# Mutating a nanobody against ribosomal protein bS18

The surface this nanobody covers on bS18, a protein of the bacterial small ribosomal subunit, is made of loops and short stretches of helix. It is rich in lysine and arginine, with hydrophobic side chains scattered between them.

Target sequence: MGRRKSCEFCAKGLDGVDYKDLKTLKKYITDRGKVLPRRITGNCAKHQRDITKAIKRARNMALLPFKID

Starting nanobody: QVQLVESGGGLVQAGGSLRLSCGASGTLSGLIDMGWYRQASGKQRELVASIYSYGVTDYADSVKGRFTISRDNAKNTVYLQMNSLKPEDTAVYYCKASLYRDDDAYDYWGQGTQVTVSS

The two are predicted to dock like this:
Amino acid sequence: MGRRKSCEFCAKGLDGVDYKDLKTLKKYITDRGKVLPRRITGNCAKHQRDITKAIKRARNMALLPFKID
Amino acid sequence: QVQLVESGGGLVQAGGSLRLSCGASGTLSGLIDMGWYRQASGKQRELVASIYSYGVTDYADSVKGRFTISRDNAKNTVYLQMNSLKPEDTAVYYCKASLYRDDDAYDYWGQGTQVTVSS
Repeated sequence: MGRRKSCEFCAKGLDGVDYKDLKTLKKYITDRGKVLPRRITGNCAKHQRDITKAIKRARNMALLPFKID
Repeated sequence: QVQLVESGGGLVQAGGSLRLSCGASGTLSGLIDMGWYRQASGKQRELVASIYSYGVTDYADSVKGRFTISRDNAKNTVYLQMNSLKPEDTAVYYCKASLYRDDDAYDYWGQGTQVTVSS
């Protein structure tokens, strides 16, 4: 999975993004915890929104860190 | 700026092993992932293995089970352990680091190291 501009979720036929799937979510945050924008991830608009919501939900459940400035 | 230096390439017999190293200098703040790409003569550069900032790994299907990527955060070094090498693994191997900072992505590449697998 790289920044070659394809949506892995569409390719796998996935309908949404599981906030408990931390292995997948961790690919979309930096070492500083910042969520990567769509132009960097290459995901489609729908799944990018799903990823962002899942990460924010995982942060609130203390499963992922908040960003560090 | 980030500079990447690969080492560990060389000539090896089929079935053999090599360990590639990639040392990073400079600051890696904002790291997305580090990884290895390869380019065989006459072919496009392809992803071999990637390791994300929190340790998640991803591999090309052609190398799963044979190659292992790892990272030593204390040394800012990424390794590629290549086992059960085949002649089709012959290529120049490049290290890449991808960073996201200041609302932009920055890719840094090493100079490449040749891996040649003989029959």

The structures and binding effects described here may be plausible, but all are computed rather than measured. Numbering runs sequentially along each chain. Each round mutates the template, the best nanobody so far, and is compared with it.

## Round 1: S29R + Y54L + V56S

What follows from one CDR1 and two CDR2 mutations?

Result: The combination is predicted to improve binding and becomes the template. R29 packs against target R32 despite their like charges. L54 keeps tyrosine's packing on target K26, I29 and P65 but loses target D31. S56 trades some packing for a hydrogen bond to the target's K23 backbone. The credit cannot be divided.

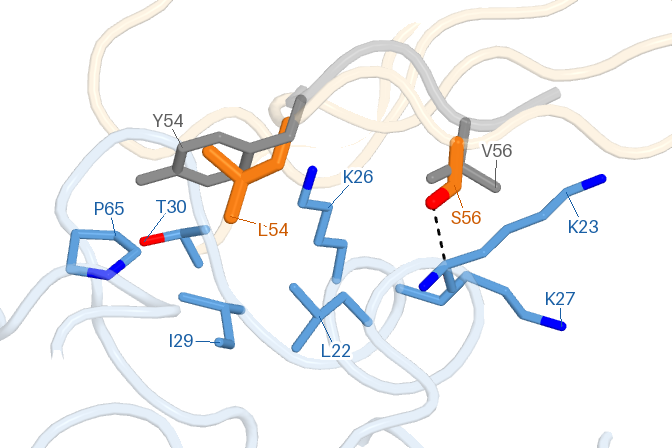
Y54L and V56S near target K23, K26, I29 and P65, with old side chains gray, new ones orange and target residues blue. Here and below, any dashes link polar atoms that lie close in one sampled model; a bond that most other predictions lack is treated as absent in the text.

## Round 2: L54K

How does lysine compare with leucine in CDR2?

Result: A much weaker binder is expected, with no reliable pose. Leucine rests on target K26, I29 and P65, and a positive charge probably suits neither the greasy patch nor the neighbouring lysine.

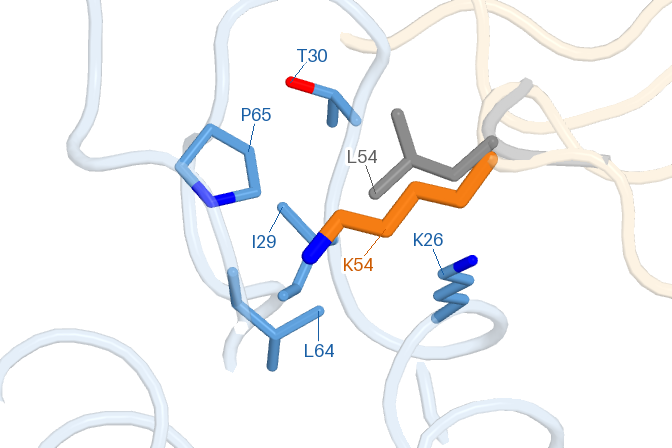
L54K laid onto the template's pose, near target K26, I29 and P65.

## Round 3: I32W

What does a larger hydrophobic residue do in CDR1?

Result: It is predicted to impair binding severely. Isoleucine packs on target L36, whereas tryptophan finds no lasting contact. Other contacts rearrange too, suggesting that the ring does not fit.

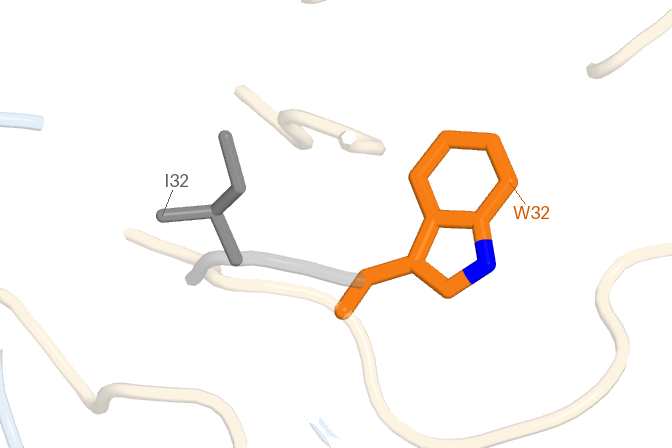
I32W with the old binder laid onto the new pose and no target residue close enough to draw.

## Round 4: Y52E

What happens when a CDR2 tyrosine turns acidic?

Result: The variant is expected to bind far more weakly, and its placement is uncertain. Tyrosine lies against target K27, whose long hydrocarbon stem may need a ring more than its tip needs an opposite charge.

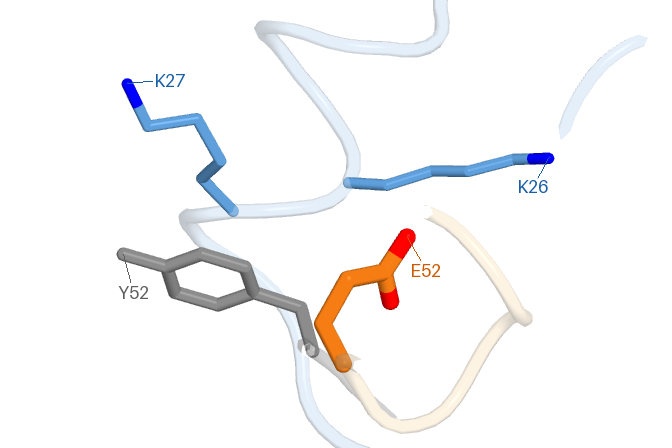
Y52E beside target K26 and K27.

## Round 5: S53A

What is the effect of removing this CDR2 hydroxyl?

Result: A stronger binder is expected, and A53 is carried forward. Serine's hydrogen bonds to the target backbone at I29 and D31 vanish, while packing on D31 remains. Those bonds may not repay the cost of stripping water from the hydroxyl.

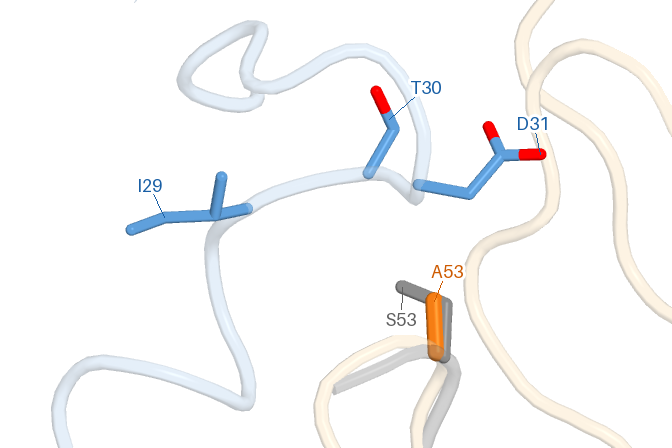
S53A beside target I29, T30 and D31.

## Round 6: D107S

How does the nanobody respond to losing a CDR3 acid?

Result: The mutation is predicted to impair binding sharply, leaving no dependable pose. D107 only grazes target R3 in the template, so direct contacts explain little. It may support the loop's shape or attract the basic target from a distance.

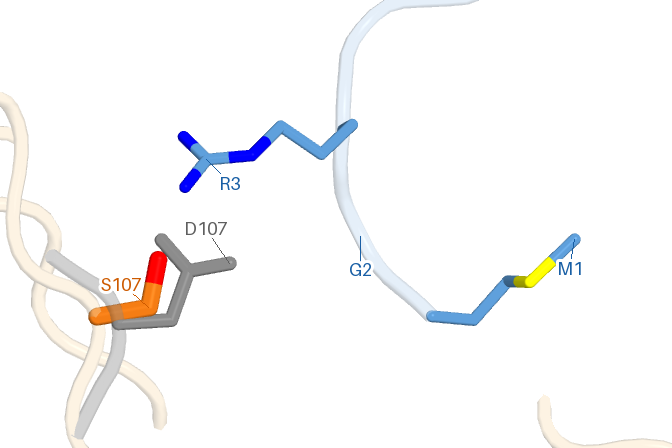
D107S laid onto the template's pose, near target M1, G2 and R3.

## Round 7: A105E

And what about adding an acid to CDR3?

Result: Predicted binding is essentially unchanged, so A105 stays. Glutamate keeps alanine's packing on target I40 and forms salt bridges with target R3 and K5. Exposed ion pairs often gain little over contact with water, which may apply here.

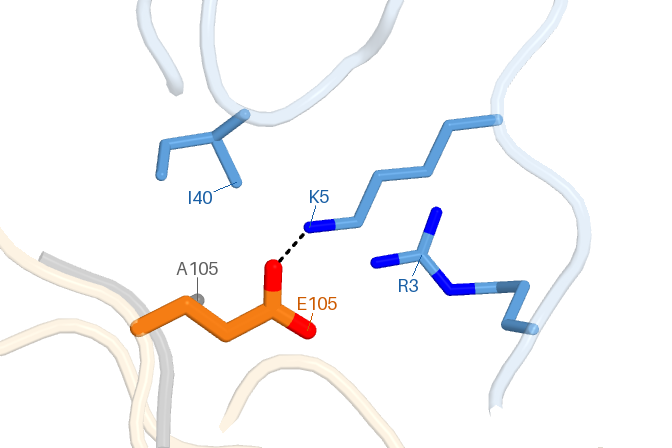
A105E with target R3, K5 and I40.

## Round 8: G35V + S56V + A105E

What if two valines accompany that glutamate?

Result: The variant is expected to bind about as well as the template, which stays. V35 makes no steady contact, V56 swaps serine's hydrogen bond for packing on target K26, and E105 forms its salt bridges again. Binder D58 loses its bridge to target K27, so gains and losses may cancel.

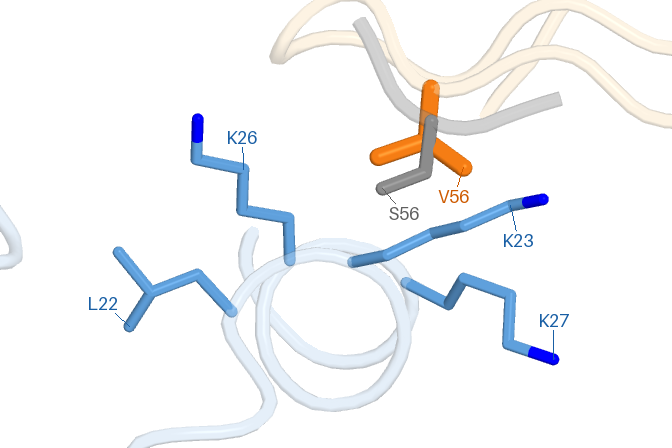
S56V near target K23, K26 and K27.

## Round 9: G35V

What does this CDR1 valine do alone?

Result: Predicted binding holds level, and G35 is kept. Neither residue touches the target consistently. With A105E also neutral alone, S56V probably matters little in the preceding combination.

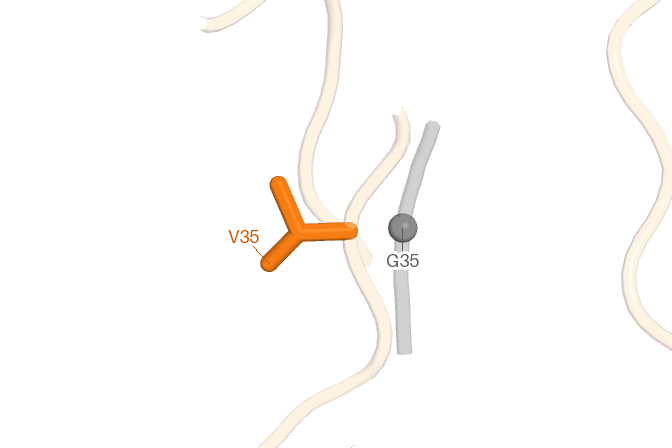
G35V, with no target residue close enough to draw.

## Round 10: D33G

What comes of deleting a CDR1 side chain?

Result: This is predicted to improve binding, and G33 joins the template. Aspartate has no steady contact and glycine merely brushes target M1, so the benefit looks indirect. Binder K96 now packs on M1, Y100 hydrogen-bonds to target R39, and D104 pairs with target R3.

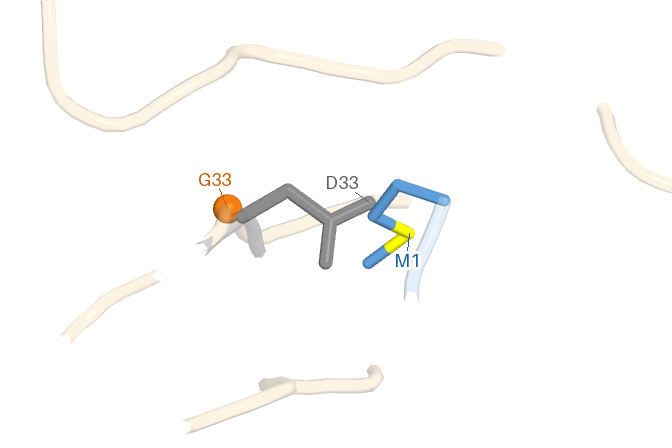
D33G near target M1.

## Round 11: Y100R

How does arginine compare with tyrosine in CDR3?

Result: A weaker binder is expected. Tyrosine packs on target T30, K34, L36, P37 and I40. Arginine keeps most of this but loses K34, and hydrogen-bonds to the target's V35 backbone instead of R39. A neutral ring probably suits this hydrophobic patch with basic edges better.

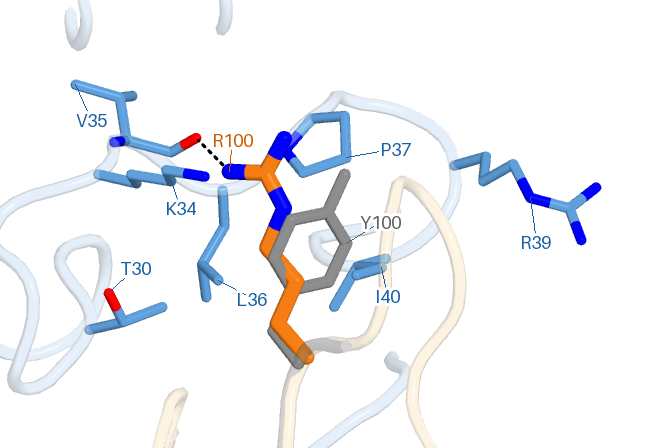
Y100R among target T30, K34, L36, P37, R39 and I40.

## Round 12: G30E + G33N + Y52G

What if two CDR1 glycines grow while a CDR2 tyrosine shrinks?

Result: Together they are predicted to impair binding greatly, and no trustworthy pose emerges. In the template, G30's backbone bonds to target D31, G33 skims target M1, and Y52 touches target M1, R4 and K27. Losing the ring is a plausible cause, but is not isolated.

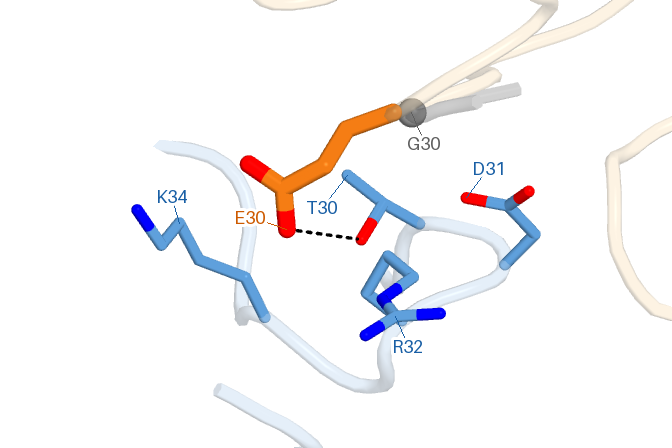
G30E near target T30, D31, R32 and K34.

## Round 13: G33L

How does leucine fare at this CDR1 position?

Result: The variant is expected to be a weaker binder. Leucine packs on target M1, which glycine hardly reaches, but binder Y52 loses target M1 and R4, and Y100 loses its bond to target R39. A side chain here may unseat the target's N-terminus.

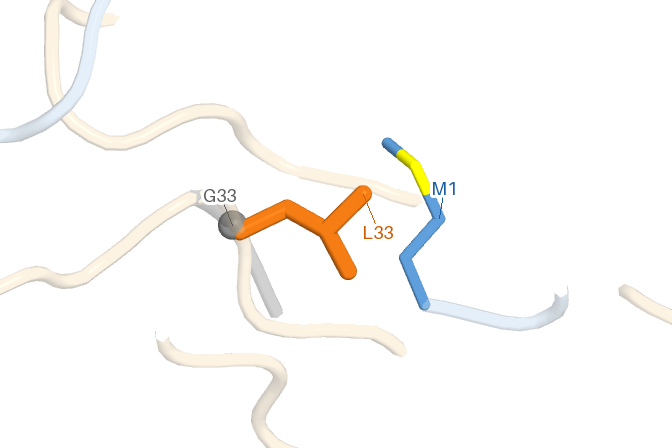
G33L beside target M1.

## Round 14: R29S + G33D + S56V

What happens when three positions revert to their starting residues?

Result: The reversions are predicted to impair binding. S29 gives up most contact with target R32, V56 replaces a hydrogen bond with packing, and D33 has no steady partner. Binder Y52 and Y100 lose the same contacts as with G33L, pointing to position 33 without proving it.

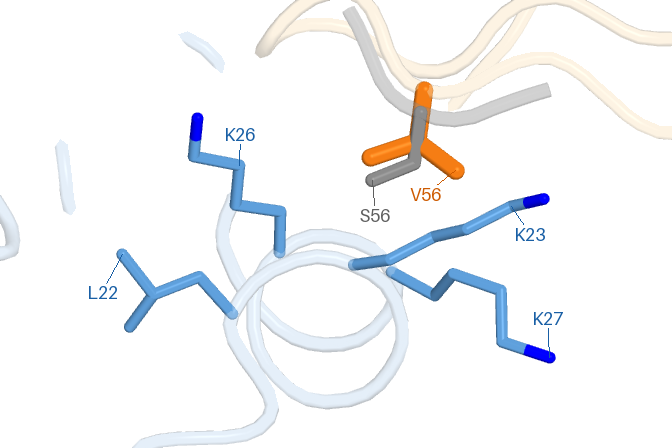
S56V with target K23, K26 and K27.

## Round 15: L31Q

What does a polar replacement for this CDR1 leucine do?

Result: No real change in binding is predicted, and L31 remains. Both residues pack on target D31 and hydrogen-bond to it through their backbone, so side-chain identity seems secondary.

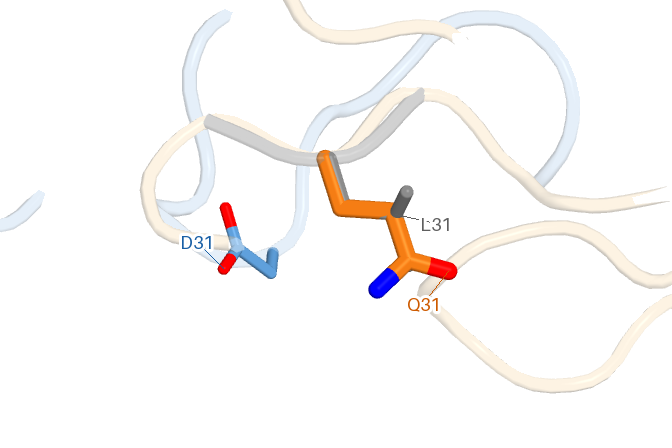
L31Q beside target D31.

## Round 16: G30D + L31I + S56G

How do these CDR1 and CDR2 mutations combine?

Result: A far weaker binder is expected. D30 gains a salt bridge with target K34 but sits close to the like-charged target D31. I31 preserves leucine's contacts, while G56 nearly lets go of target K23. Repulsion may contribute, though no single mutation can be blamed.

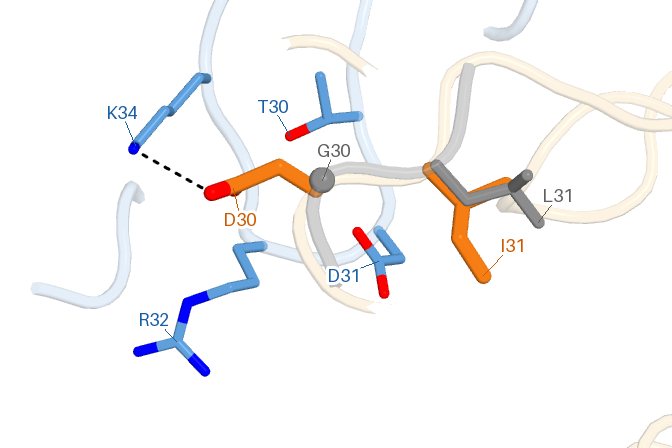
G30D and L31I near target D31, R32 and K34.

## Round 17: R29P + G33E + D103R

What do a proline, a new acid and a charge reversal do together?

Result: They are predicted to impair binding heavily. P29 largely releases target R32. E33 pairs with target K5, but binder Y52 and K96 lose target M1. R103 keeps the backbone bond to target R39 while bringing positive charge to a basic surface. Any of these could contribute.

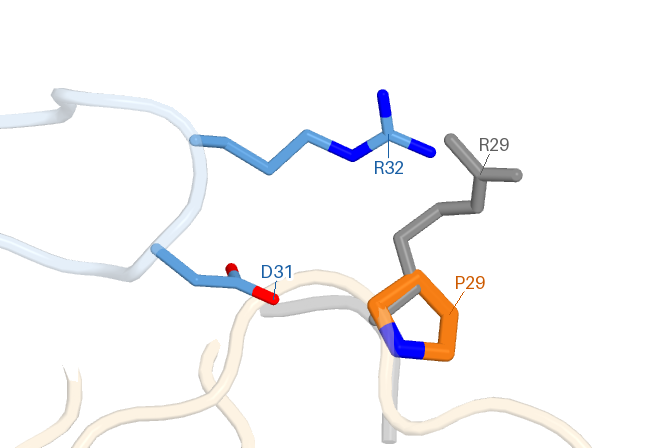
R29P near target D31 and R32.

## Round 18: S56D

How does aspartate compare with serine in CDR2?

Result: The variant is expected to be a much weaker binder. Aspartate still packs on target K23 but loses the bond to its backbone and forms no salt bridge. Valine lacks that bond too and seems tolerated, so the penalty may come from crowding a charge into the interface.

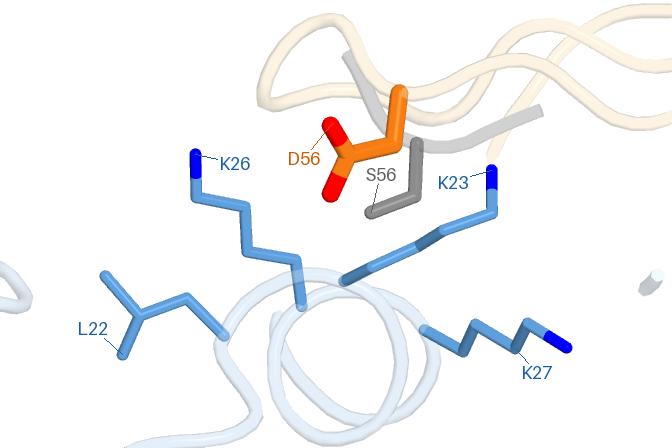
S56D near target K23, K26 and K27.

## The best design

The template from round 10, carrying S29R + D33G + S53A + Y54L + V56S, is best overall. It is expected to be a much stronger binder than the starting nanobody, and its interface is modelled with confidence.

Final nanobody: QVQLVESGGGLVQAGGSLRLSCGASGTLRGLIGMGWYRQASGKQRELVASIYALGSTDYADSVKGRFTISRDNAKNTVYLQMNSLKPEDTAVYYCKASLYRDDDAYDYWGQGTQVTVSS

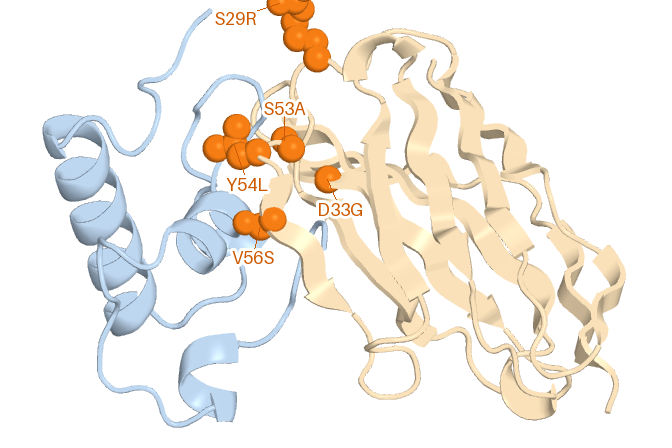
The final complex, with the target pale blue, the binder pale orange and side chains that differ from the start as orange spheres.

## What bS18 wants from a binder

The predictions favor uncharged packing at the centre of the interface: binder Y100 across target L36, P37 and I40, Y52 against target K27, L54 on target I29 and P65, and a compact I32 on target L36. The backbone of binder residues 30 and 31 holds target D31, with leucine or glutamine serving equally at 31.

They also favor glycine at binder position 33, alanine at 53, a small neutral residue such as serine at 56, and keeping D107. Avoid tryptophan at 32 and the charges tried at 52, 54, 56 and 100. Although the target is basic, none of the added acids improves predicted binding, even when it forms salt bridges.